The target is the ribosomal processing cysteine protease Prp from Bacillota.

Target sequence: MIQVTITYNNDKINSFKVTGHAGYAEQGEDIYCAGVSAITQTALIGLIKHLPVEPIYKIENGFLECNLPVNLVKEDIEKAQIILSTMELGLISLQDSYSDYVEVVIRRCNND

Starting antibody Fv, numbered sequentially along each chain: VH: QVQLVQSGAEVKKPGSSVKVSCKASGYIFSRYRTHWVRQAPGQGLEWMGWIFPYNDEIQYNEKFKGRVTITADKSTSTAYMELSSLRSEDTAVYYCARLSARDSYWGQGTTVTVSS VL: DIQMTQSPSSLSASVGDRVTITCKASQNILILVAWYQQKPGKAPKSLISSLYKLQSGVPSRFSGSGSGTDFTLTISSLQPEDFATYFCQQGYSSRLTFGQGTKVEIK

Folding the sequences together gives this model.
């Protein structure tokens, strides 16, 4: 089971995190691992390309964590939301096709 | 103009420690990881670790197994790297750097010589 | 950790030559590779960052290409100031690693 946690802060996506079993997959299970990786890492590249300050990210075996830069201005927050909301939609579509293998978890935090 | 200025050269005996400083200017220090990278004479670059001053998150190269300590002082925009239990193979130039996917900035390097 | 294997370890070339240096990652790192130039006694100088972004002040004769595991730095017409050592670096993992370097010498 691969889990993607998407965290909202004040109704904006602030971060995402990919976790799952590391090291072992049965034959055929790597298709949905590849799908999650493609969607989430494309979003990461988009953030690196289009934000004035790159995201804070960490990639290890079976693990990806990405947080938006601190203190982004409104325009850059909006750019990030286009990329991240597209990522979320792609992951939900993948979850719908592979619900036994992919789980999208939404967490909402309000810090006002 | 992003700038990283390091402390001066050091000569140390085996078994002792060295602490190298790296003062950052021209950017918001807490927004970026500060990396430490060393280069032994005639050798390539070896990543030692990083600190993210915003939340003090740290990651170390496991090769140094408890010998390296990286810290930061946000009030002075200064990162520190301390290497303990020095050996002759620790003789190297030690760099601090702001290394990101989009750009990189390096300190001038600090030569540490370990000899008896 | 992700290994970065550079080739060749050294090469001899003349001014005006096209020079190609390759770097192979031990796993897919997308296009999250950087290239550095280093001259003796100096800190590394960034040439090309991830997404093949040419760094400020770097001449357009330098270019990067490749994706996934195989990456190439190209110098289209070597100049006297380009004789140096070149390193690749992966920025995919937060645990950074560098290629062992390629020394470019005068033929």
């Amino acid at each position: 089971m691969i889990q993607v946690t998407i965290t909202y802060n004040n109704d904006k996506i602030n971060s995402f995190k990919v976790t799952g079993h590391a090291g072992y997959a049965e034959q055929g299970e790597d298709i949905y691992c590849a799908g999650v990786s493609a969607i989430t890492q494309t979003a990461l590249i988009g953030l690196i390309k289009h934000l004035p300050v790159e995201p804070i990210y960490k990639i290890e075996n079976g693990f990806l964590e990405c947080n938006l830069p601190v203190n982004l201005v409104k325009e850059d927050i909006e750019k990030a939301q286009i990329i991240l909301s597209t990522m979320e939609l792609g992951l939900i579509s993948l979850q719908d096709s592979y619900s036994d293998y992919v789980e999208v978890v939404i967490r909402r935090c309000n810090n006002d | 103009q992003v700038q990283l200025v390091q402390s001066g050269a050091e000569v140390k005996k085996p078994g002792s420690s060295v602490k190298v400083s790296c003062k950052a200017s021209g950017y918001i220090f807490s927004r970026y990881r500060t990396h430490w990278v060393r280069q032994a004479p005639g050798q390539g670059l070896e990543w030692m670790g990083w600190i993210f001053p915003y939340n003090d998150e740290i990651q170390y190269n496991e090769k140094f197994k408890g010998r390296v300590t990286i810290t930061a002082d946000k009030s002075t925009s200064t990162a520190y790297m301390e290497l303990s239990s020095l050996r002759s193979e620790d003789t190297a130039v030690y760099y601090c750097a702001r290394l990101s996917a989009r750009d990189s900035y390096w300190g001038q390097g600090t030569t540490v010589t370990v000899s008896s | 950790d992700i290994q970065m294997t550079q080739s060749p370890s050294s090469l001899s070339a003349s001014v005006g030559d096209r020079v190609t240096i390759t770097c192979k990652a031990s796993q897919n790192i997308l296009i999250l590779v950087a290239w550095y130039q280093q001259k003796p006694g100096k800190a590394p100088k960034s040439l090309i960052s991830s997404l093949y972004k040419l760094q400020s002040g770097v001449p357009s004769r330098f270019s990067g290409s490749g994706s996934g595991t195989d990456f190439t730095l190209t110098i289209s017409s070597l100049q006297p100031e380009d004789f140096a050592t070149y390193f690749c670096q992966q920025g995919y993992s937060s645990r950074l690693t560098f290629g062992q370097g390629t020394k470019v010498e005068i033929k």

All structures and binding effects here are computed, not measured.

The first step is light-chain G91→D/S93→F, and we'd expect binding far weaker than that of the starting design, the current lead. In CDR-L3, the G91 backbone hydrogen-bonds to target Y57, while S93 only grazes target I59. The variant has no reliable pose, so the effects of the added charge and bulk cannot be separated.

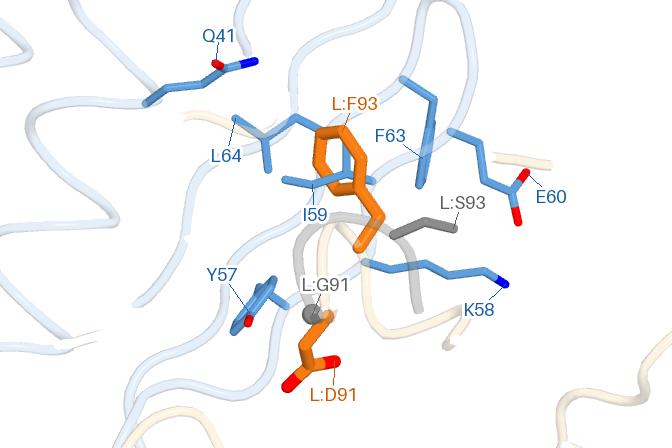
Light-chain G91→D/S93→F, laid onto the earlier pose near target Y57 and I59, with old side chains gray, new ones orange and target residues blue. Throughout, dashed lines are the polar contacts of just the one model drawn; the text goes by what most predictions agree on, which may be fewer bonds.

With heavy-chain R33→S/F52→M and light-chain S93→V, the model suggests a much looser hold than the current lead's. Heavy-chain R33 hydrogen-bonds to the backbone of target Y57, and heavy-chain F52 lies against target I56. Serine may be too short to reach that strand, but no dependable pose emerges to show it.

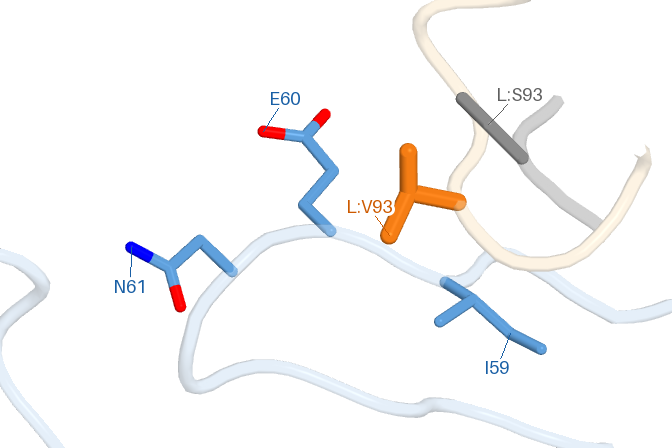
Light-chain S93→V beside target I59, E60 and N61.

Given heavy-chain Y32→R/S100→Y and light-chain S94→T, the variant is expected to fall far short of the current lead. The original residues touch target V53, E54 and K58, respectively. A charge beside the valine or a large ring in CDR-H3 could be disruptive, though the variant's placement is uncertain.

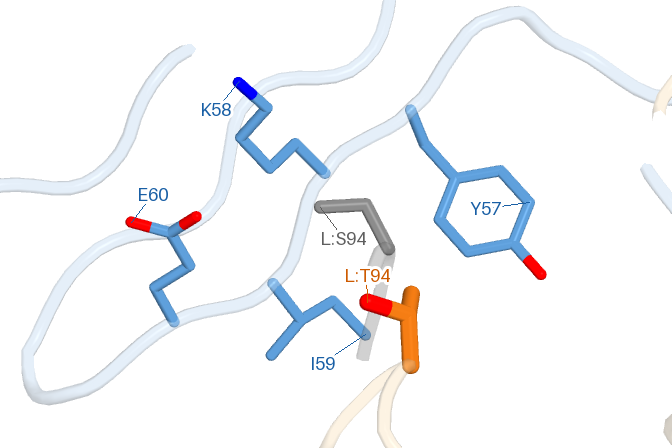
Light-chain S94→T near target K58 and E60.

As modelled, heavy-chain Y32→L with light-chain Q27→D/S94→N is a large loss for binding. Light-chain Q27 has no lasting target contact, so suspicion falls more on the residues facing target V53 and K58. Without a trustworthy pose, that remains a guess.

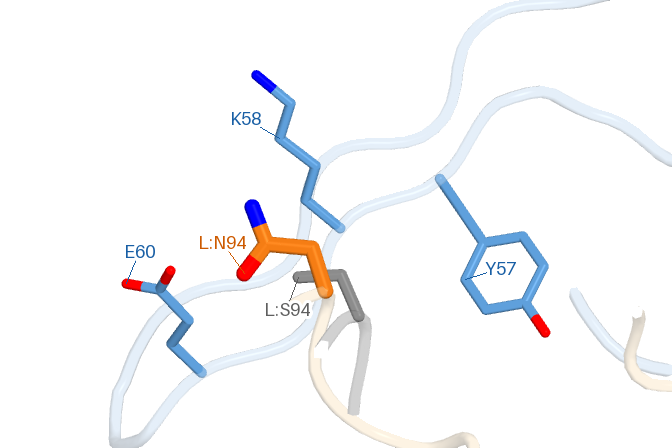
Light-chain S94→N near target Y57, K58 and E60.

For heavy-chain Y54→V/A101→L and light-chain L30→V, we'd expect much weaker binding than the current lead's. Heavy-chain Y54 rests on target V70, heavy-chain A101 fits against I48 and hydrogen-bonds through its backbone to E54, and light-chain L30 covers helix residues Q41 and I45. Resizing them together may spoil the fit, and the model cannot settle on a complex.

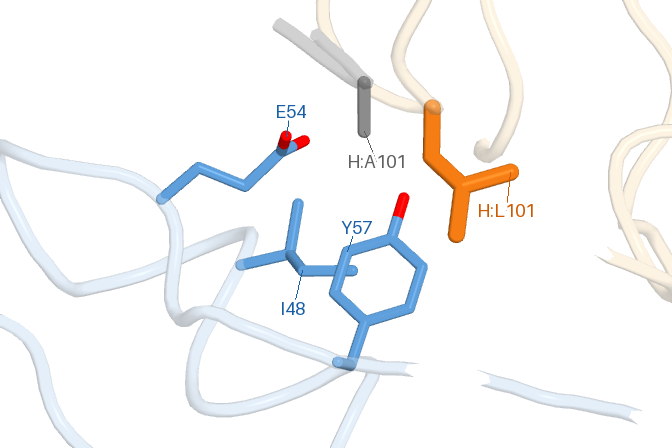
Heavy-chain A101→L among target I48, E54 and Y57.

The variant with heavy-chain S100→I and light-chain S93→N/S94→N is predicted to bind far less tightly than the current lead. These serines lie by target E54, I59 and K58, respectively. Every replacement is larger, so crowding is plausible, but no firm pose is available to locate it.

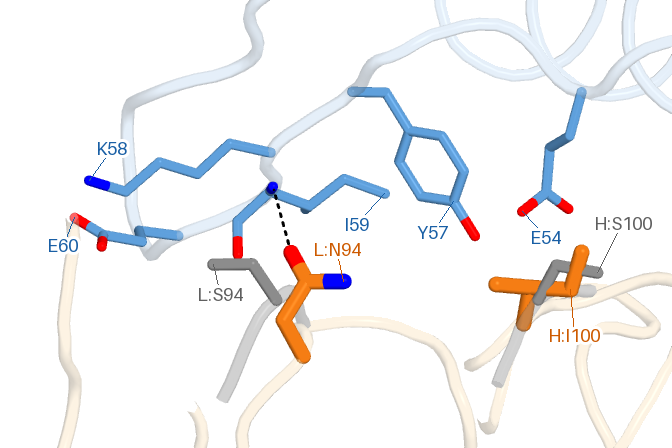
Heavy-chain S100→I and light-chain S94→N with target E54, K58 and E60.

Given heavy-chain R31→Y/S100→G and light-chain Y92→F, the variant is expected to roughly equal the current lead. Heavy-chain Y31 keeps the contact with target V70 and adds a hydrogen bond to N71, while G100 only brushes target E54. Light-chain F92 still meets target Q41 and I59 but lacks the hydroxyl that bonded to Q41. Heavy-chain R102 also loses its bond to the target P52 backbone. Gains and losses may cancel.

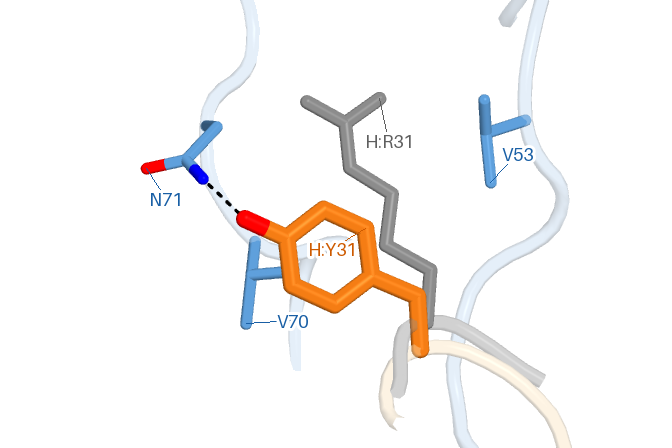
Heavy-chain R31→Y beside target V70 and N71.

In the prediction, heavy-chain Y54→W/E57→D with light-chain S94→D is a loss for binding. Heavy-chain W54 gives up the contact with target V70, although D57 preserves the salt bridge to K58. Light-chain D94 puts a negative charge near target E60, and heavy-chain Q59 loses its hydrogen bond to that glutamate. Repulsion probably contributes.

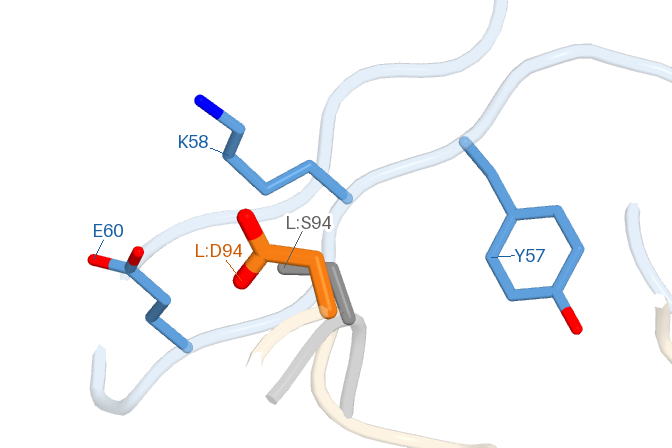
Light-chain S94→D near target K58 and E60.

For heavy-chain R31→K and light-chain L32→P/G91→N, we'd expect weaker binding than the current lead's. Heavy-chain K31 still touches target V70, and light-chain N91 keeps the backbone bond to Y57. Light-chain P32 loses a faint contact with target I48, and light-chain L51 leaves K49. Proline may reshape CDR-L1, at a cost that new contacts with target E54 and Y57 do not repay.

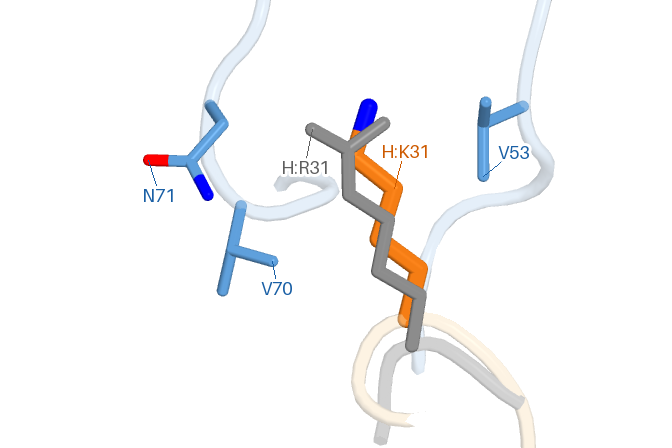
Heavy-chain R31→K near target V53, V70 and N71.

With heavy-chain R33→K and light-chain L51→P/Y92→M, the model points to far looser binding than the current lead's. The original residues engage the target Y57 backbone, K49, and Q41 with I59, respectively. Proline could distort CDR-L2, and methionine lacks tyrosine's ring and hydroxyl, but no credible pose distinguishes these explanations.

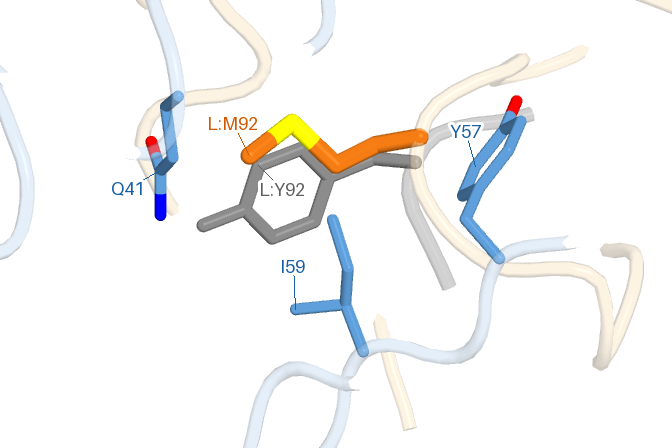
Light-chain Y92→M, laid onto the earlier pose near target Q41 and I59.

Given heavy-chain N55→K/S100→G and light-chain G91→Q, the variant is expected to surpass the current lead, and it takes over. Heavy-chain N55 had no stable contact, whereas K55 forms a salt bridge with target E65. Light-chain Q91 retains the backbone bond to target Y57. Heavy-chain G100 scarcely touches target E54, but its neighbours A101 and R102 gain packing against Y57 and E54.

In exchange, heavy-chain E57 loses its salt bridge to target K58 and sits near the like-charged E65, while heavy-chain Y54 and light-chain S94 lose their contacts. The new charge pair is a plausible source of the gain, though it is not tested alone.

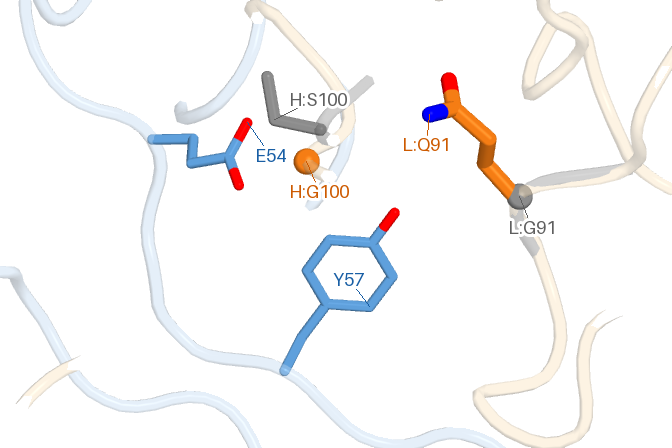
Heavy-chain S100→G and light-chain G91→Q with target E54 and Y57.

As computed, heavy-chain R31→G/G100→S/R102→F is a severe loss for binding. In the current lead, heavy-chain R102 hydrogen-bonds to the backbone of target I48 at the end of a helix, which a phenylalanine side chain cannot do. The other two positions make only glancing contacts, so R102→F is the likeliest cause, although the variant cannot be placed with confidence.

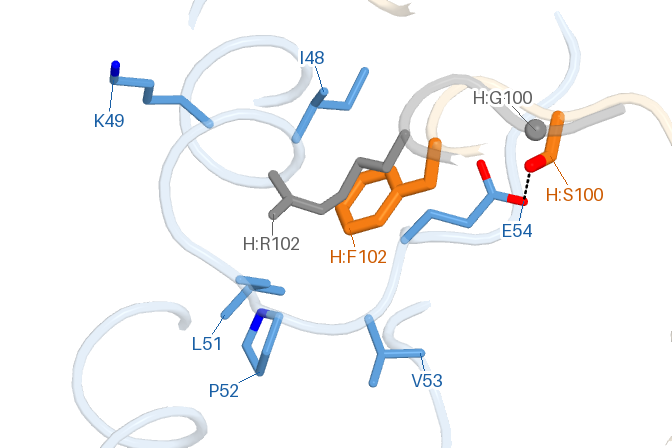
Heavy-chain G100→S/R102→F beside target I48, L51, P52 and E54.

For heavy-chain Y32→Q/D103→L and light-chain Y92→K, we'd expect binding on par with the current lead's. Heavy-chain Q32 stays peripheral, while L103 gains contact with target V53 and a backbone bond to E54, as heavy-chain A101 loses its own. Light-chain K92 keeps target I59 but abandons Q41, perhaps offsetting the new hydrophobic contact.

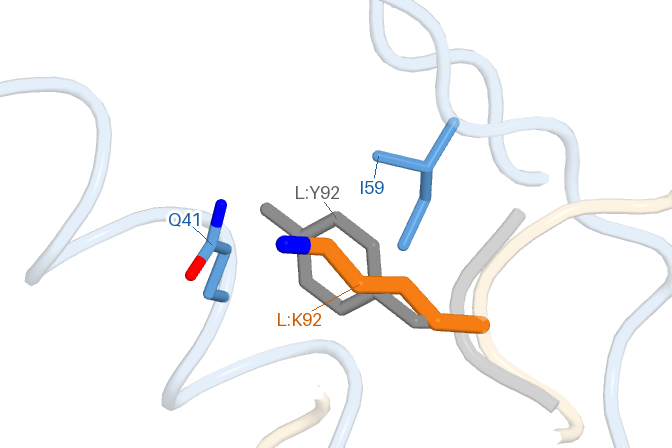
Light-chain Y92→K beside target Q41 and I59.

The heavy-chain R33→Y/R102→K variant is predicted to bind more tightly than the current lead and replaces it. Y33 trades a hydrogen bond to the target Y57 backbone for packing against I56 and K58. K102 bonds to the backbones of target I48 and L51 and lies along I48, P52, V53 and E54. Its amine likely suits the carbonyls exposed where the helix ends.

Heavy-chain W50 also meets target K58, and heavy-chain E57 regains its salt bridge there, though heavy-chain D103 now sits near the like-charged target E54. Either mutation, or both, may account for the gain.

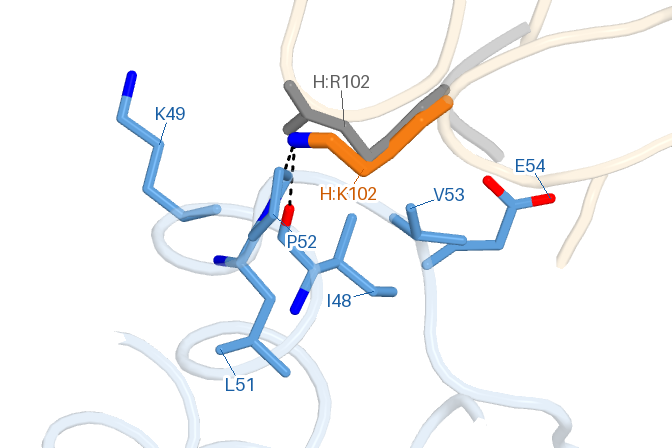
Heavy-chain R102→K beside target I48, L51, P52, V53 and E54.

Given heavy-chain Y32→W/A101→R, the variant is expected to fall well short of the current lead. W32 presses more fully against target V53 and E54, and R101 adds hydrogen bonds to E54 and Y57. However, heavy-chain K102 loses its packing against target P52 and V53, and heavy-chain R31 leaves V70. The larger side chains may displace useful neighbours despite making new contacts themselves.

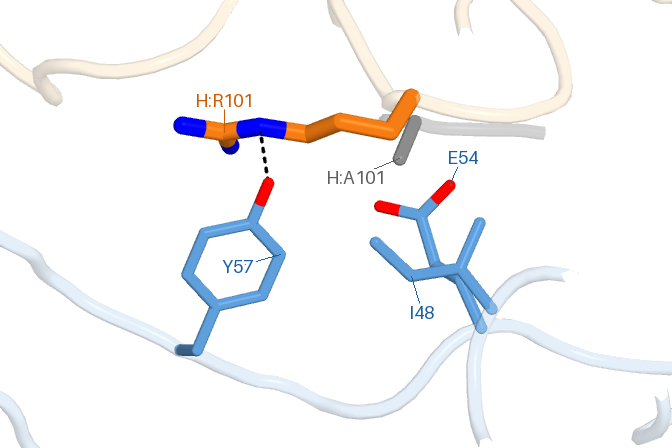
Heavy-chain A101→R among target I48, E54 and Y57.

As modelled, heavy-chain R31→Y/Y54→R with light-chain I31→L makes little difference to binding, and the current lead stays. Heavy-chain Y31 rests on target V70 as the arginine did. The other two positions have no persistent target contact before or after, which fits the flat result.

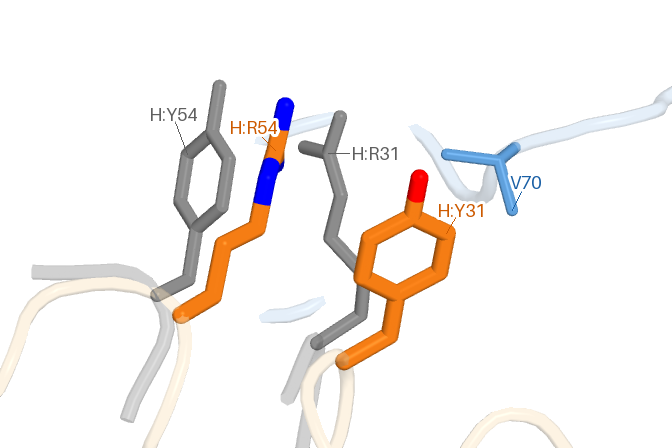
Heavy-chain R31→Y/Y54→R with target V70.

For heavy-chain R31→Y/F52→L and light-chain S94→T, we'd expect stronger binding than the current lead's, and all three are kept. The new residues retain their partners, target V70, I56 and K58, respectively. Around them, heavy-chain Y33 bonds to the target Y57 backbone, Y54 reaches target I56, and A101 bonds through its backbone to target E54. The clash of charges between heavy-chain D103 and target E54 disappears.

Since R31→Y also appears in two neutral steps, the smaller leucine or the threonine may be what lets the loops settle, but neither is isolated.

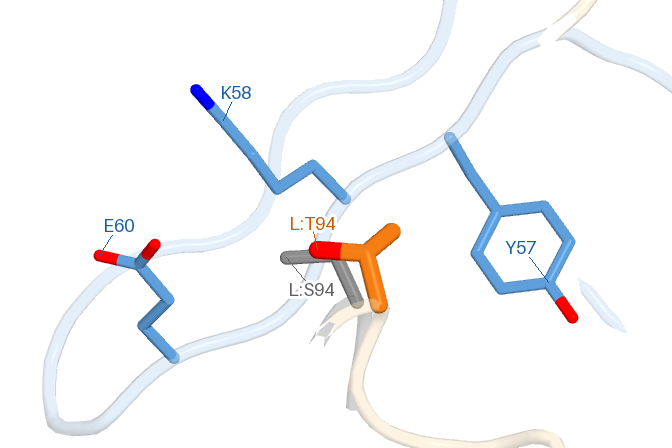
Light-chain S94→T near target Y57, K58 and E60.

This last variant is the best overall, with a confidently modelled interface and far stronger predicted binding than the start. It carries heavy-chain R31→Y/R33→Y/F52→L/N55→K/S100→G/R102→K and light-chain G91→Q/S94→T.

Final sequence: VH: QVQLVQSGAEVKKPGSSVKVSCKASGYIFSYYYTHWVRQAPGQGLEWMGWILPYKDEIQYNEKFKGRVTITADKSTSTAYMELSSLRSEDTAVYYCARLGAKDSYWGQGTTVTVSS VL: DIQMTQSPSSLSASVGDRVTITCKASQNILILVAWYQQKPGKAPKSLISSLYKLQSGVPSRFSGSGSGTDFTLTISSLQPEDFATYFCQQQYSTRLTFGQGTKVEIK

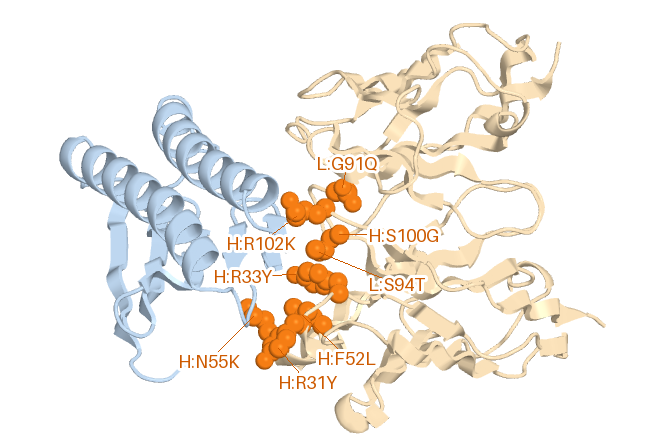
The final complex, with the target pale blue, the binder pale orange and side chains that differ from the start as orange spheres.

The predictions favor a binder that grips the target's Q41–K49 helix, the loop after it and the I56–E60 strand. At the helix end, they favor lysine at heavy-chain 102, bonding to the target backbone, beside small residues at 100 and 101. Light-chain L30 and L51 cover the helix, and light-chain Y92 offers a ring for target I59 and a hydroxyl for Q41.

Along the strand, they favor tyrosine at heavy-chain 33, hydrophobic contact with target I56 from heavy-chain L52 and Y54, and a backbone bond from light-chain 91 to target Y57. Heavy-chain W50 and the small, neutral light-chain T94 flank target K58. Complementary charges pair heavy-chain K55 with target E65 and heavy-chain E57 with K58, while heavy-chain Y31 covers V70.

The predictions disfavor bulk at heavy-chain 100 or 101, phenylalanine at heavy-chain 102, an acid at light-chain 94 near target E60, and proline at light-chain 32 or 51. Every step combines mutations, so these preferences are inferences from combinations.